Client: A tryptophan sits on a strand at my target's binding site, just before a tyrosine-valine-glycine loop. The target is a carboxypeptidase-like regulatory domain-containing protein from Hymenobacteraceae, possibly one domain of it: MVVRLLFVFLVTLLTTSTYGQTKVLTGRTIDEHFQPLSNAAIHTIDSTFTTRADEDGYFRIEVPVNTSKLVAWYVGLETDTFNIESKCYINMLLLDDIKIEFQTVEEAKKFDKKRKKHKKPLYKEAIKKGILKEEKFCS

The starting design is a 75-residue minibinder: LDKEKILERMREVLAKETDPDVSKSKILQAIMREFGVNGGDLEQFREIREIEKEFAEMFKEMKRRARREERRRRQ

The predicted pose of the binder on its target:
């Protein structure tokens, strides 16, 4: 009796290991013209967890709970990284790829700041038009 | 991917383009769809990025040509 209970308890502990803890993230991918990005690639930094957006740019990806960033890319567009934070619904807007090669880290930083500033009004307009919805924070 | 056929098609499309403000990404995406590339494909990532670099150079040349023609019309 006791030995069987200990075995069941031990097996239960092994089957509840932390590698099985995941979270589901959803969202939509669009371009700067507010068109959905059908078949956009969405993945973790190391690409071990991947999905594709559907025909309307919606995605669903299941990742380890400790995942902090997602990457999205689409042919012809600038690949970008999106912070998950506490979100469970994530808006992903990708800009046209400009193909700039920087000579210094400061030039790269200035460009990134300008690109992020450019995205802000686009996100607001897309939400106002109902193309994107407000991001959702969970847990 | 057949890189040489894609590049040939790119030259063909850009030679006909007259508007210097046309969307580079939209043209590139339309051409790549003709060759079965729709969206993002992690298995073809390097090859697609290489093709995008070559298209960017062709597109710059098309823009220069189209702007020269526009300036000529204003004279």

Consultant: Every structure and change in binding here is computed, with nothing measured. The binder meets the site with its second and third helices and the loop between them. We compare each candidate with the reference, the best design so far.

Client: What does swapping the binder's Lys24 to Arg, in helix 2, do?

Consultant: It is predicted to be neutral. Both side chains hydrogen-bond to the target's Asp97 backbone. Arginine also lies against Ile98 and Lys99, without evident benefit, so the start remains the reference.

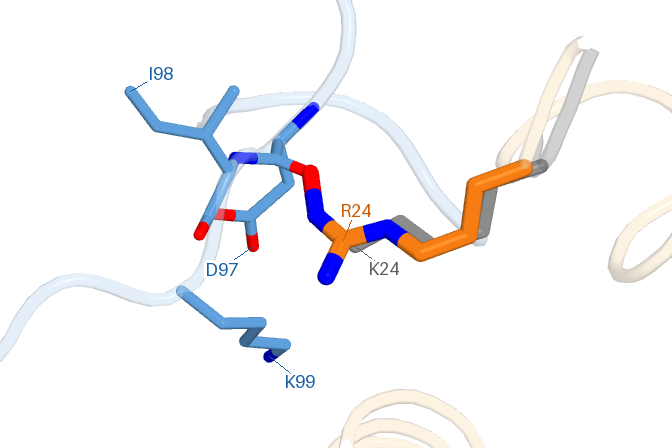
Lys24 to Arg near Asp97, Ile98 and Lys99, with the old side chain gray, the new one orange and target residues blue. Dashes in these pictures mark polar contacts in a single prediction; the text counts only contacts that most of the models share.

Client: How about Asn38 to Ser and Gly40 to Trp in the loop, with Lys53 to His in helix 3?

Consultant: The modelled interface deteriorates sharply, and no reliable pose emerges. Asn38 and Lys53 only graze the target in the reference, whereas Gly40's backbone hydrogen-bonds to the target's Asn39 and Arg52. A bulky indole may disrupt that close approach, though no swap is isolated here.

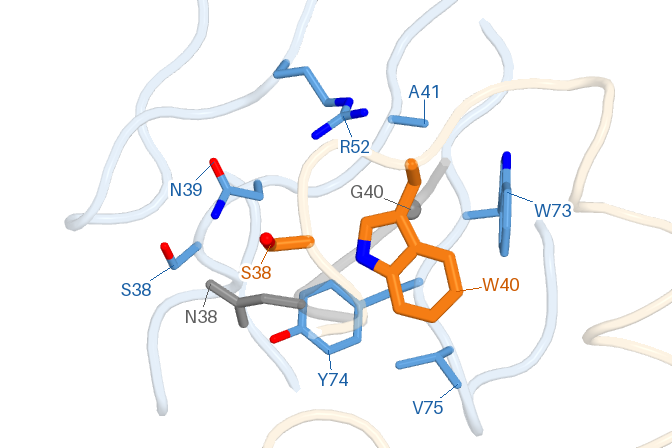
Gly40 to Trp and Asn38 to Ser, overlaid on the earlier pose near the target's Asn39, Arg52 and Trp73.

Client: And Ser25 to Val, in helix 2?

Consultant: That is predicted to stabilize the complex, and it becomes the reference. Serine's hydrogen bond to the target's Asp96 gives way to valine nestling against Gly76 and Asp96. Nonpolar packing apparently serves this spot better, even though the binder's Lys26 loses its salt bridge to the target's Asp31.

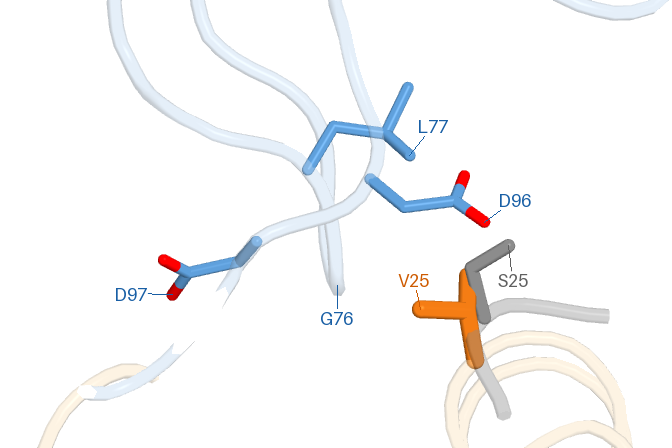
Ser25 to Val beside the target's Gly76 and Asp96.

Client: What happens with Lys53 to Ala?

Consultant: The modelled interaction stays about as strong. Lysine merely brushes the target's Lys99 and alanine makes no lasting contact, so there seems little to lose. The reference stands.

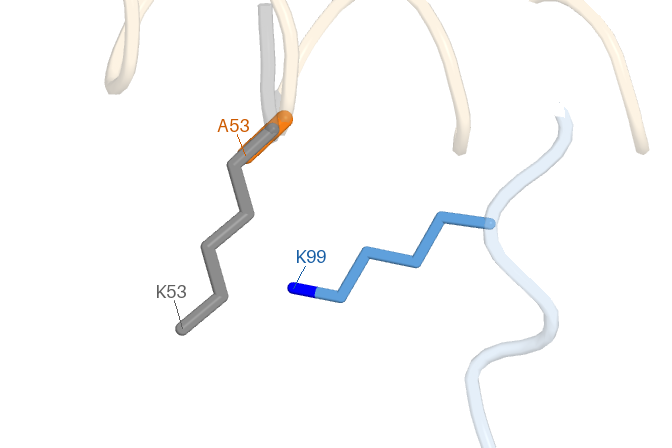
Lys53 to Ala near the target's Lys99.

Client: Arg49 to Lys, also in helix 3?

Consultant: Predicted binding hardly moves, so arginine stays. Lysine gives up the hydrogen bonds to the target's Thr79 and Leu77 backbone but still rests on Trp73. Laying a long side chain against the indole may be what counts.

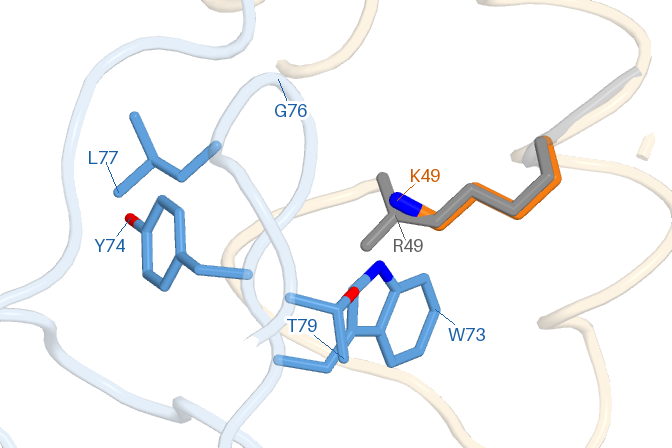
Arg49 to Lys beside the target's Trp73, Leu77 and Thr79.

Client: Suppose Lys24 to Arg comes with Asn38 to Pro and Gln44 to Asn in the loop?

Consultant: The modelled interface improves, and all three carry into the new reference. Where Asn38 only skims the surface, proline sits against the target's Asn39 and Arg52, and its ring may stiffen the loop. Arg24 keeps the Asp97 hydrogen bond and reaches Lys99, while position 44 has no steady contact either way. The target's Val75 gains the binder's Leu28 as a packing partner but loses Gln29 and Met32. Proline is a plausible contributor, but the gain belongs to the set.

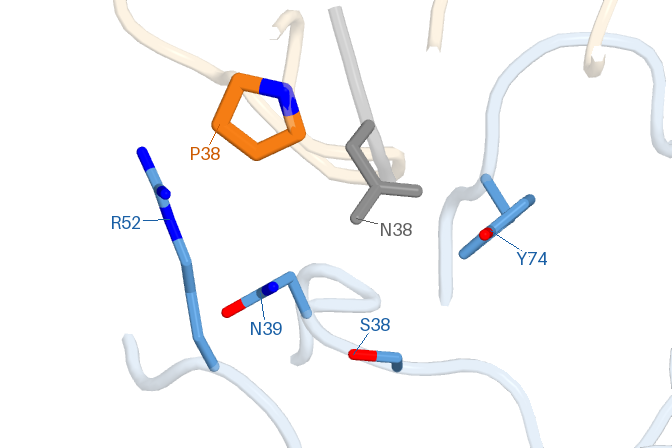
Asn38 to Pro near the target's Asn39 and Arg52.

Client: What of Val13 to Leu in helix 1, Gly39 to Leu in the loop and Phe45 to Arg in helix 3?

Consultant: Together they are predicted to be neutral, and none is kept. Position 13 stays off the interface. Leu39 retains the backbone hydrogen bond to the target's Val75 and adds packing with Tyr74 and Val75. Arg45 covers Trp73 as phenylalanine does and hydrogen-bonds to His43. Meanwhile the binder's Gln29 loses its packing with Tyr74, and Glu52 with Val75, so gains and losses may cancel.

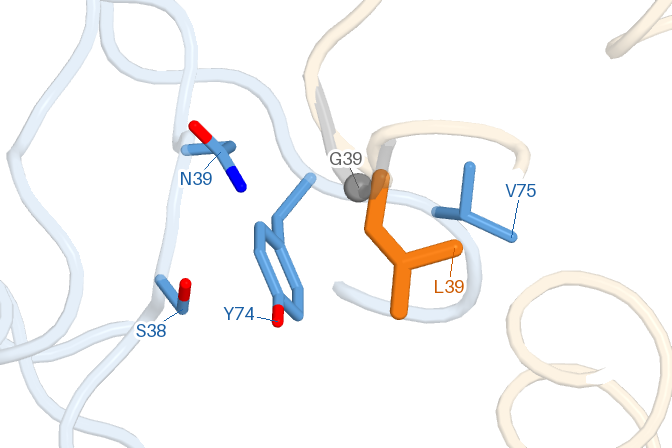
Gly39 to Leu beside the target's Tyr74 and Val75.

Client: Gln29 to Met, in helix 2?

Consultant: The modelled interface holds steady, as does the reference. Methionine still touches the target's Tyr74 and trades a hydrogen bond to the Val75 backbone for contact with Leu77, apparently an even exchange.

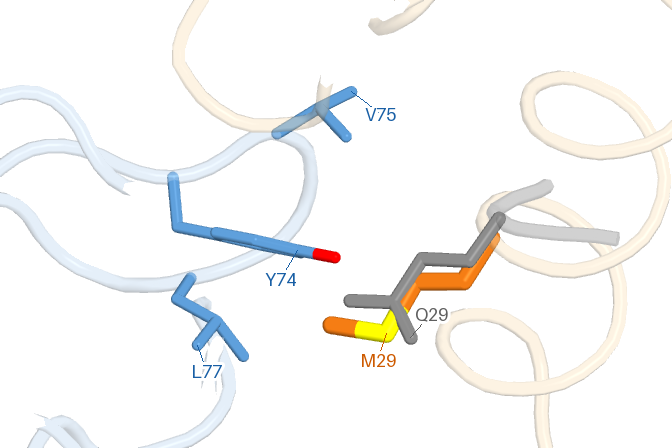
Gln29 to Met near the target's Tyr74, Val75 and Leu77.

Client: And Val25 to Ile?

Consultant: No real change is predicted. Isoleucine meets the same target residues, Gly76 and Asp96, and its extra carbon finds no new partner. Valine remains.

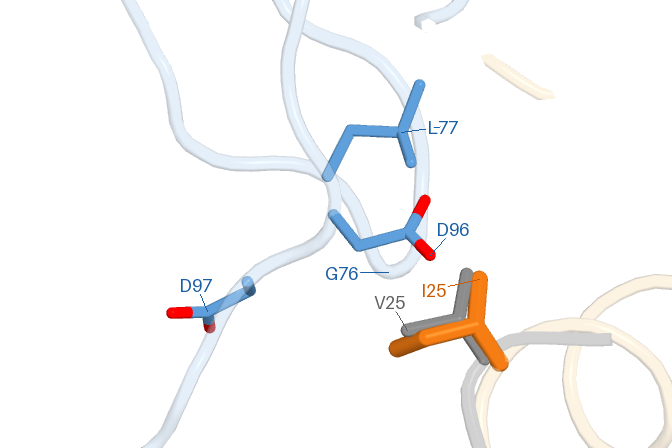
Val25 to Ile beside the target's Gly76 and Asp96.

Client: How do Gly39 to Phe, Asp41 to Glu and Leu42 to Met fare in the loop?

Consultant: They are predicted to destabilize the complex severely, leaving no trustworthy pose. In the reference, Gly39 hydrogen-bonds to the target's Val75, Asp41 pairs with Arg52, and Leu42 fits among Ala41, His43, Thr50 and Trp73. Reshaping these neighbours together may spoil the loop's fit, but I cannot single out one.

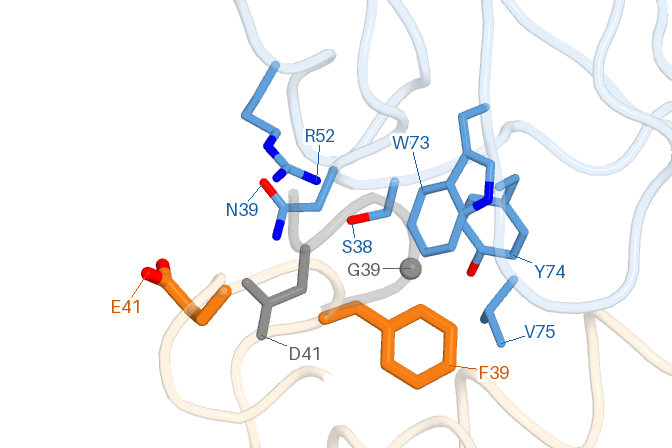
Gly39 to Phe and Asp41 to Glu near the target's Arg52, Tyr74 and Val75.

Client: What about Gly40 to Ile alone?

Consultant: The modelled interaction gets weaker. The backbone hydrogen bond to the target's Asn39 disappears, and isoleucine scarcely reaches Arg52. The binder's Gly39 also loses its bond to Val75, Pro38 leaves Arg52, and Leu42 leaves Thr50. New packing around Val75 does not compensate, and the swap is dropped.

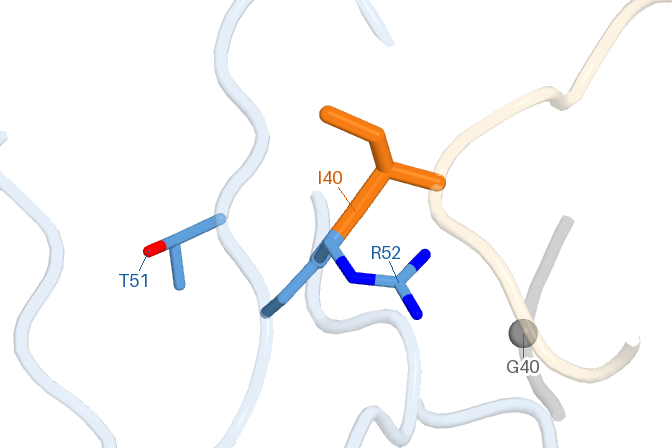
Gly40 to Ile near the target's Thr51 and Arg52, with the old binder overlaid on the new pose.

Client: And Gly40 to Tyr?

Consultant: This is predicted to be deleterious too. Again the Asn39 hydrogen bond goes, the new side chain only grazes the target's Arg52, and Pro38 parts from that arginine. I infer that glycine's small size or backbone freedom lets the loop lie close, which also fits the tryptophan candidate. Glycine stays.

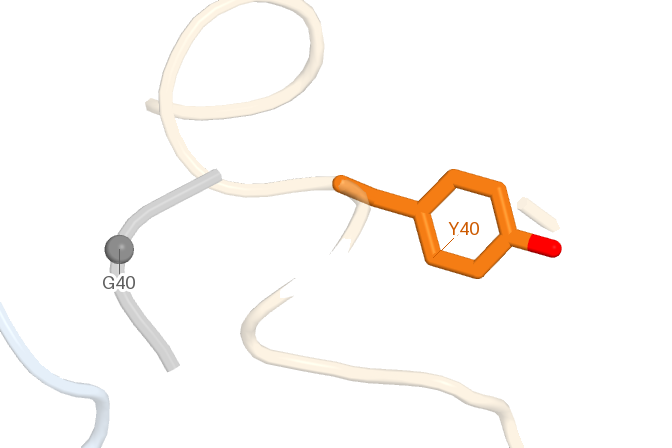
Gly40 to Tyr, with the old binder overlaid on the new pose and no target residue near enough to draw.

Client: Pro38 to Leu?

Consultant: The modelled interface deteriorates, so proline is retained. Leucine keeps contact with the target's Asn39 but not Arg52. The binder's Leu28 and Leu42 lose Val75 and Thr50 respectively, although Glu52 gains a salt bridge to Lys99. This supports the idea that proline shapes the loop.

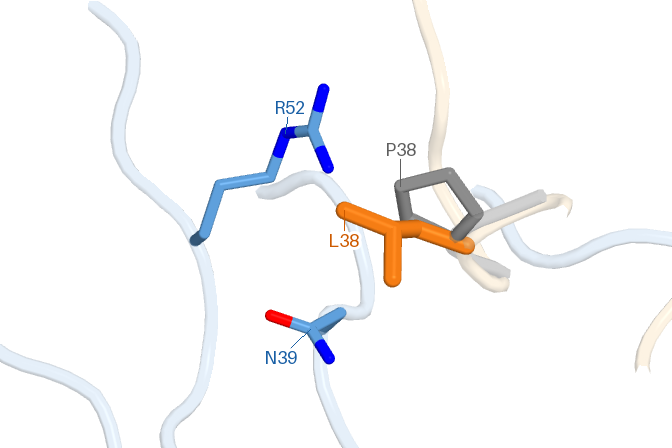
Pro38 to Leu near the target's Asn39 and Arg52.

Client: Then Arg24 to Tyr, Val25 to His and Gly39 to Thr?

Consultant: The modelled interaction gets much weaker, with no dependable pose. These positions otherwise engage the target's Asp97 and Lys99, Gly76 and Asp96, and Val75. Rings could crowd helix 2, or branched threonine could strain the loop, but the causes cannot be separated.

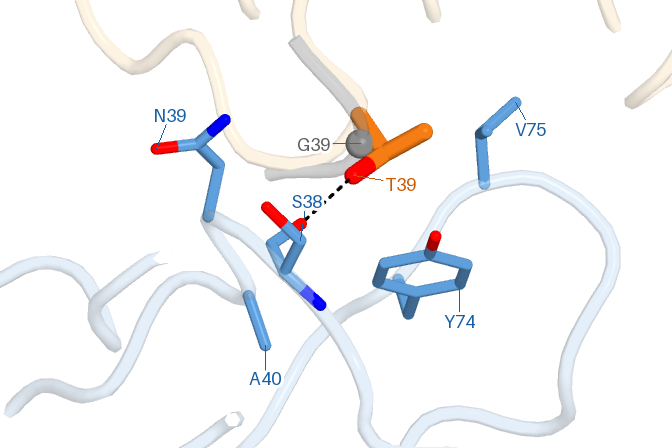
Gly39 to Thr near the target's Asn39, Tyr74 and Val75.

Client: Gln29 to Asn, Leu42 to Phe and Glu52 to Leu?

Consultant: That combination is predicted to be strongly deleterious, and its pose is unresolved. The binder's Gln29 and Glu52 normally hydrogen-bond to the target's backbone at Val75 and Gly76. Asparagine may fall short, leucine's side chain cannot hydrogen-bond, and phenylalanine may overfill Leu42's niche. Any of these could contribute.

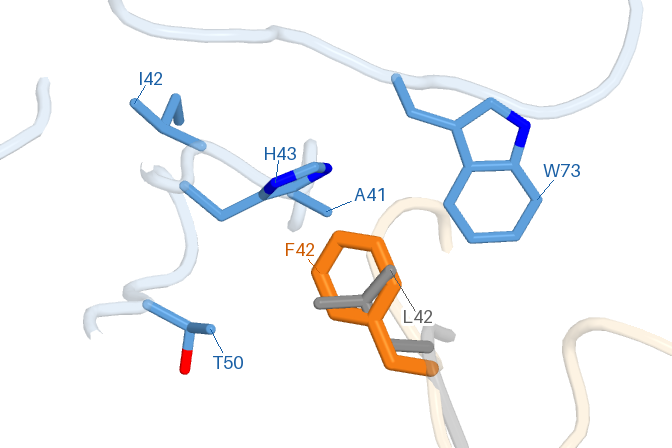
Leu42 to Phe, overlaid on the earlier pose near the target's Ala41, His43, Thr50 and Trp73.

Client: And Asp41 to Asn?

Consultant: The prediction is neutral, leaving the reference in place. The salt bridge to the target's Arg52 gives way to faint contact with Arg52 and Trp73, while the binder's Gln29 regains packing with Val75. That charge pair seems dispensable.

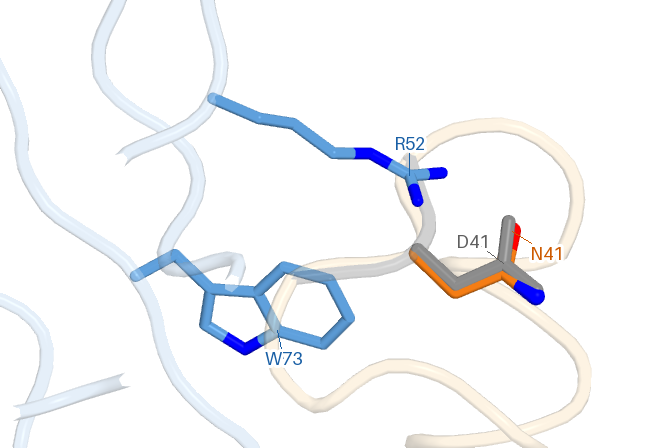
Asp41 to Asn near the target's Arg52 and Trp73.

Client: Which design comes out best?

Consultant: The one with Lys24 to Arg, Ser25 to Val, Asn38 to Pro and Gln44 to Asn. It has a confidently modelled interface and is predicted to bind better than the start: LDKEKILERMREVLAKETDPDVSRVKILQAIMREFGVPGGDLENFREIREIEKEFAEMFKEMKRRARREERRRRQ

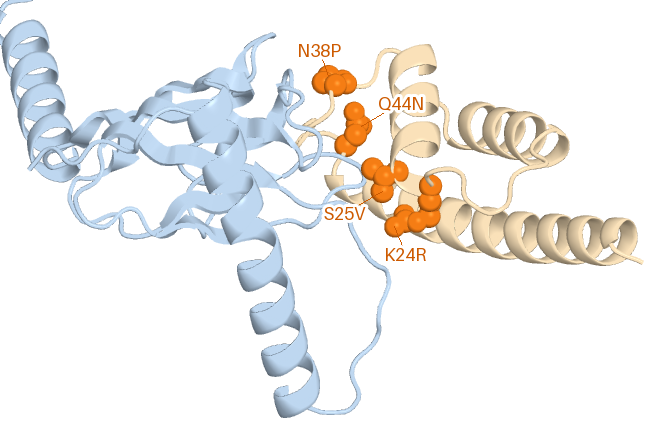
The final complex, with the target pale blue, the binder pale orange and side chains that differ from the start as orange spheres.

Client: So what does this target want?

Consultant: The predictions favor a close-fitting binder loop, with proline at 38, glycine at 40, and backbone hydrogen bonds to the target's Asn39 and Val75. At binder position 25 they favor valine or isoleucine against Gly76 and Asp96. The best design also covers the target's Trp73 with Leu42, Phe45, Ile48 and Arg49, and grips the Tyr74 to Gly76 stretch with Leu28, Gln29 and Glu52, though most of these are never varied alone.

There is predicted latitude for lysine or arginine at 24 and 49, methionine at 29, asparagine at 41 and alanine at 53. The predictions argue against bulk at 40 and leucine at 38, and suggest caution with swaps at Leu42, which appear only in combinations that lose the pose.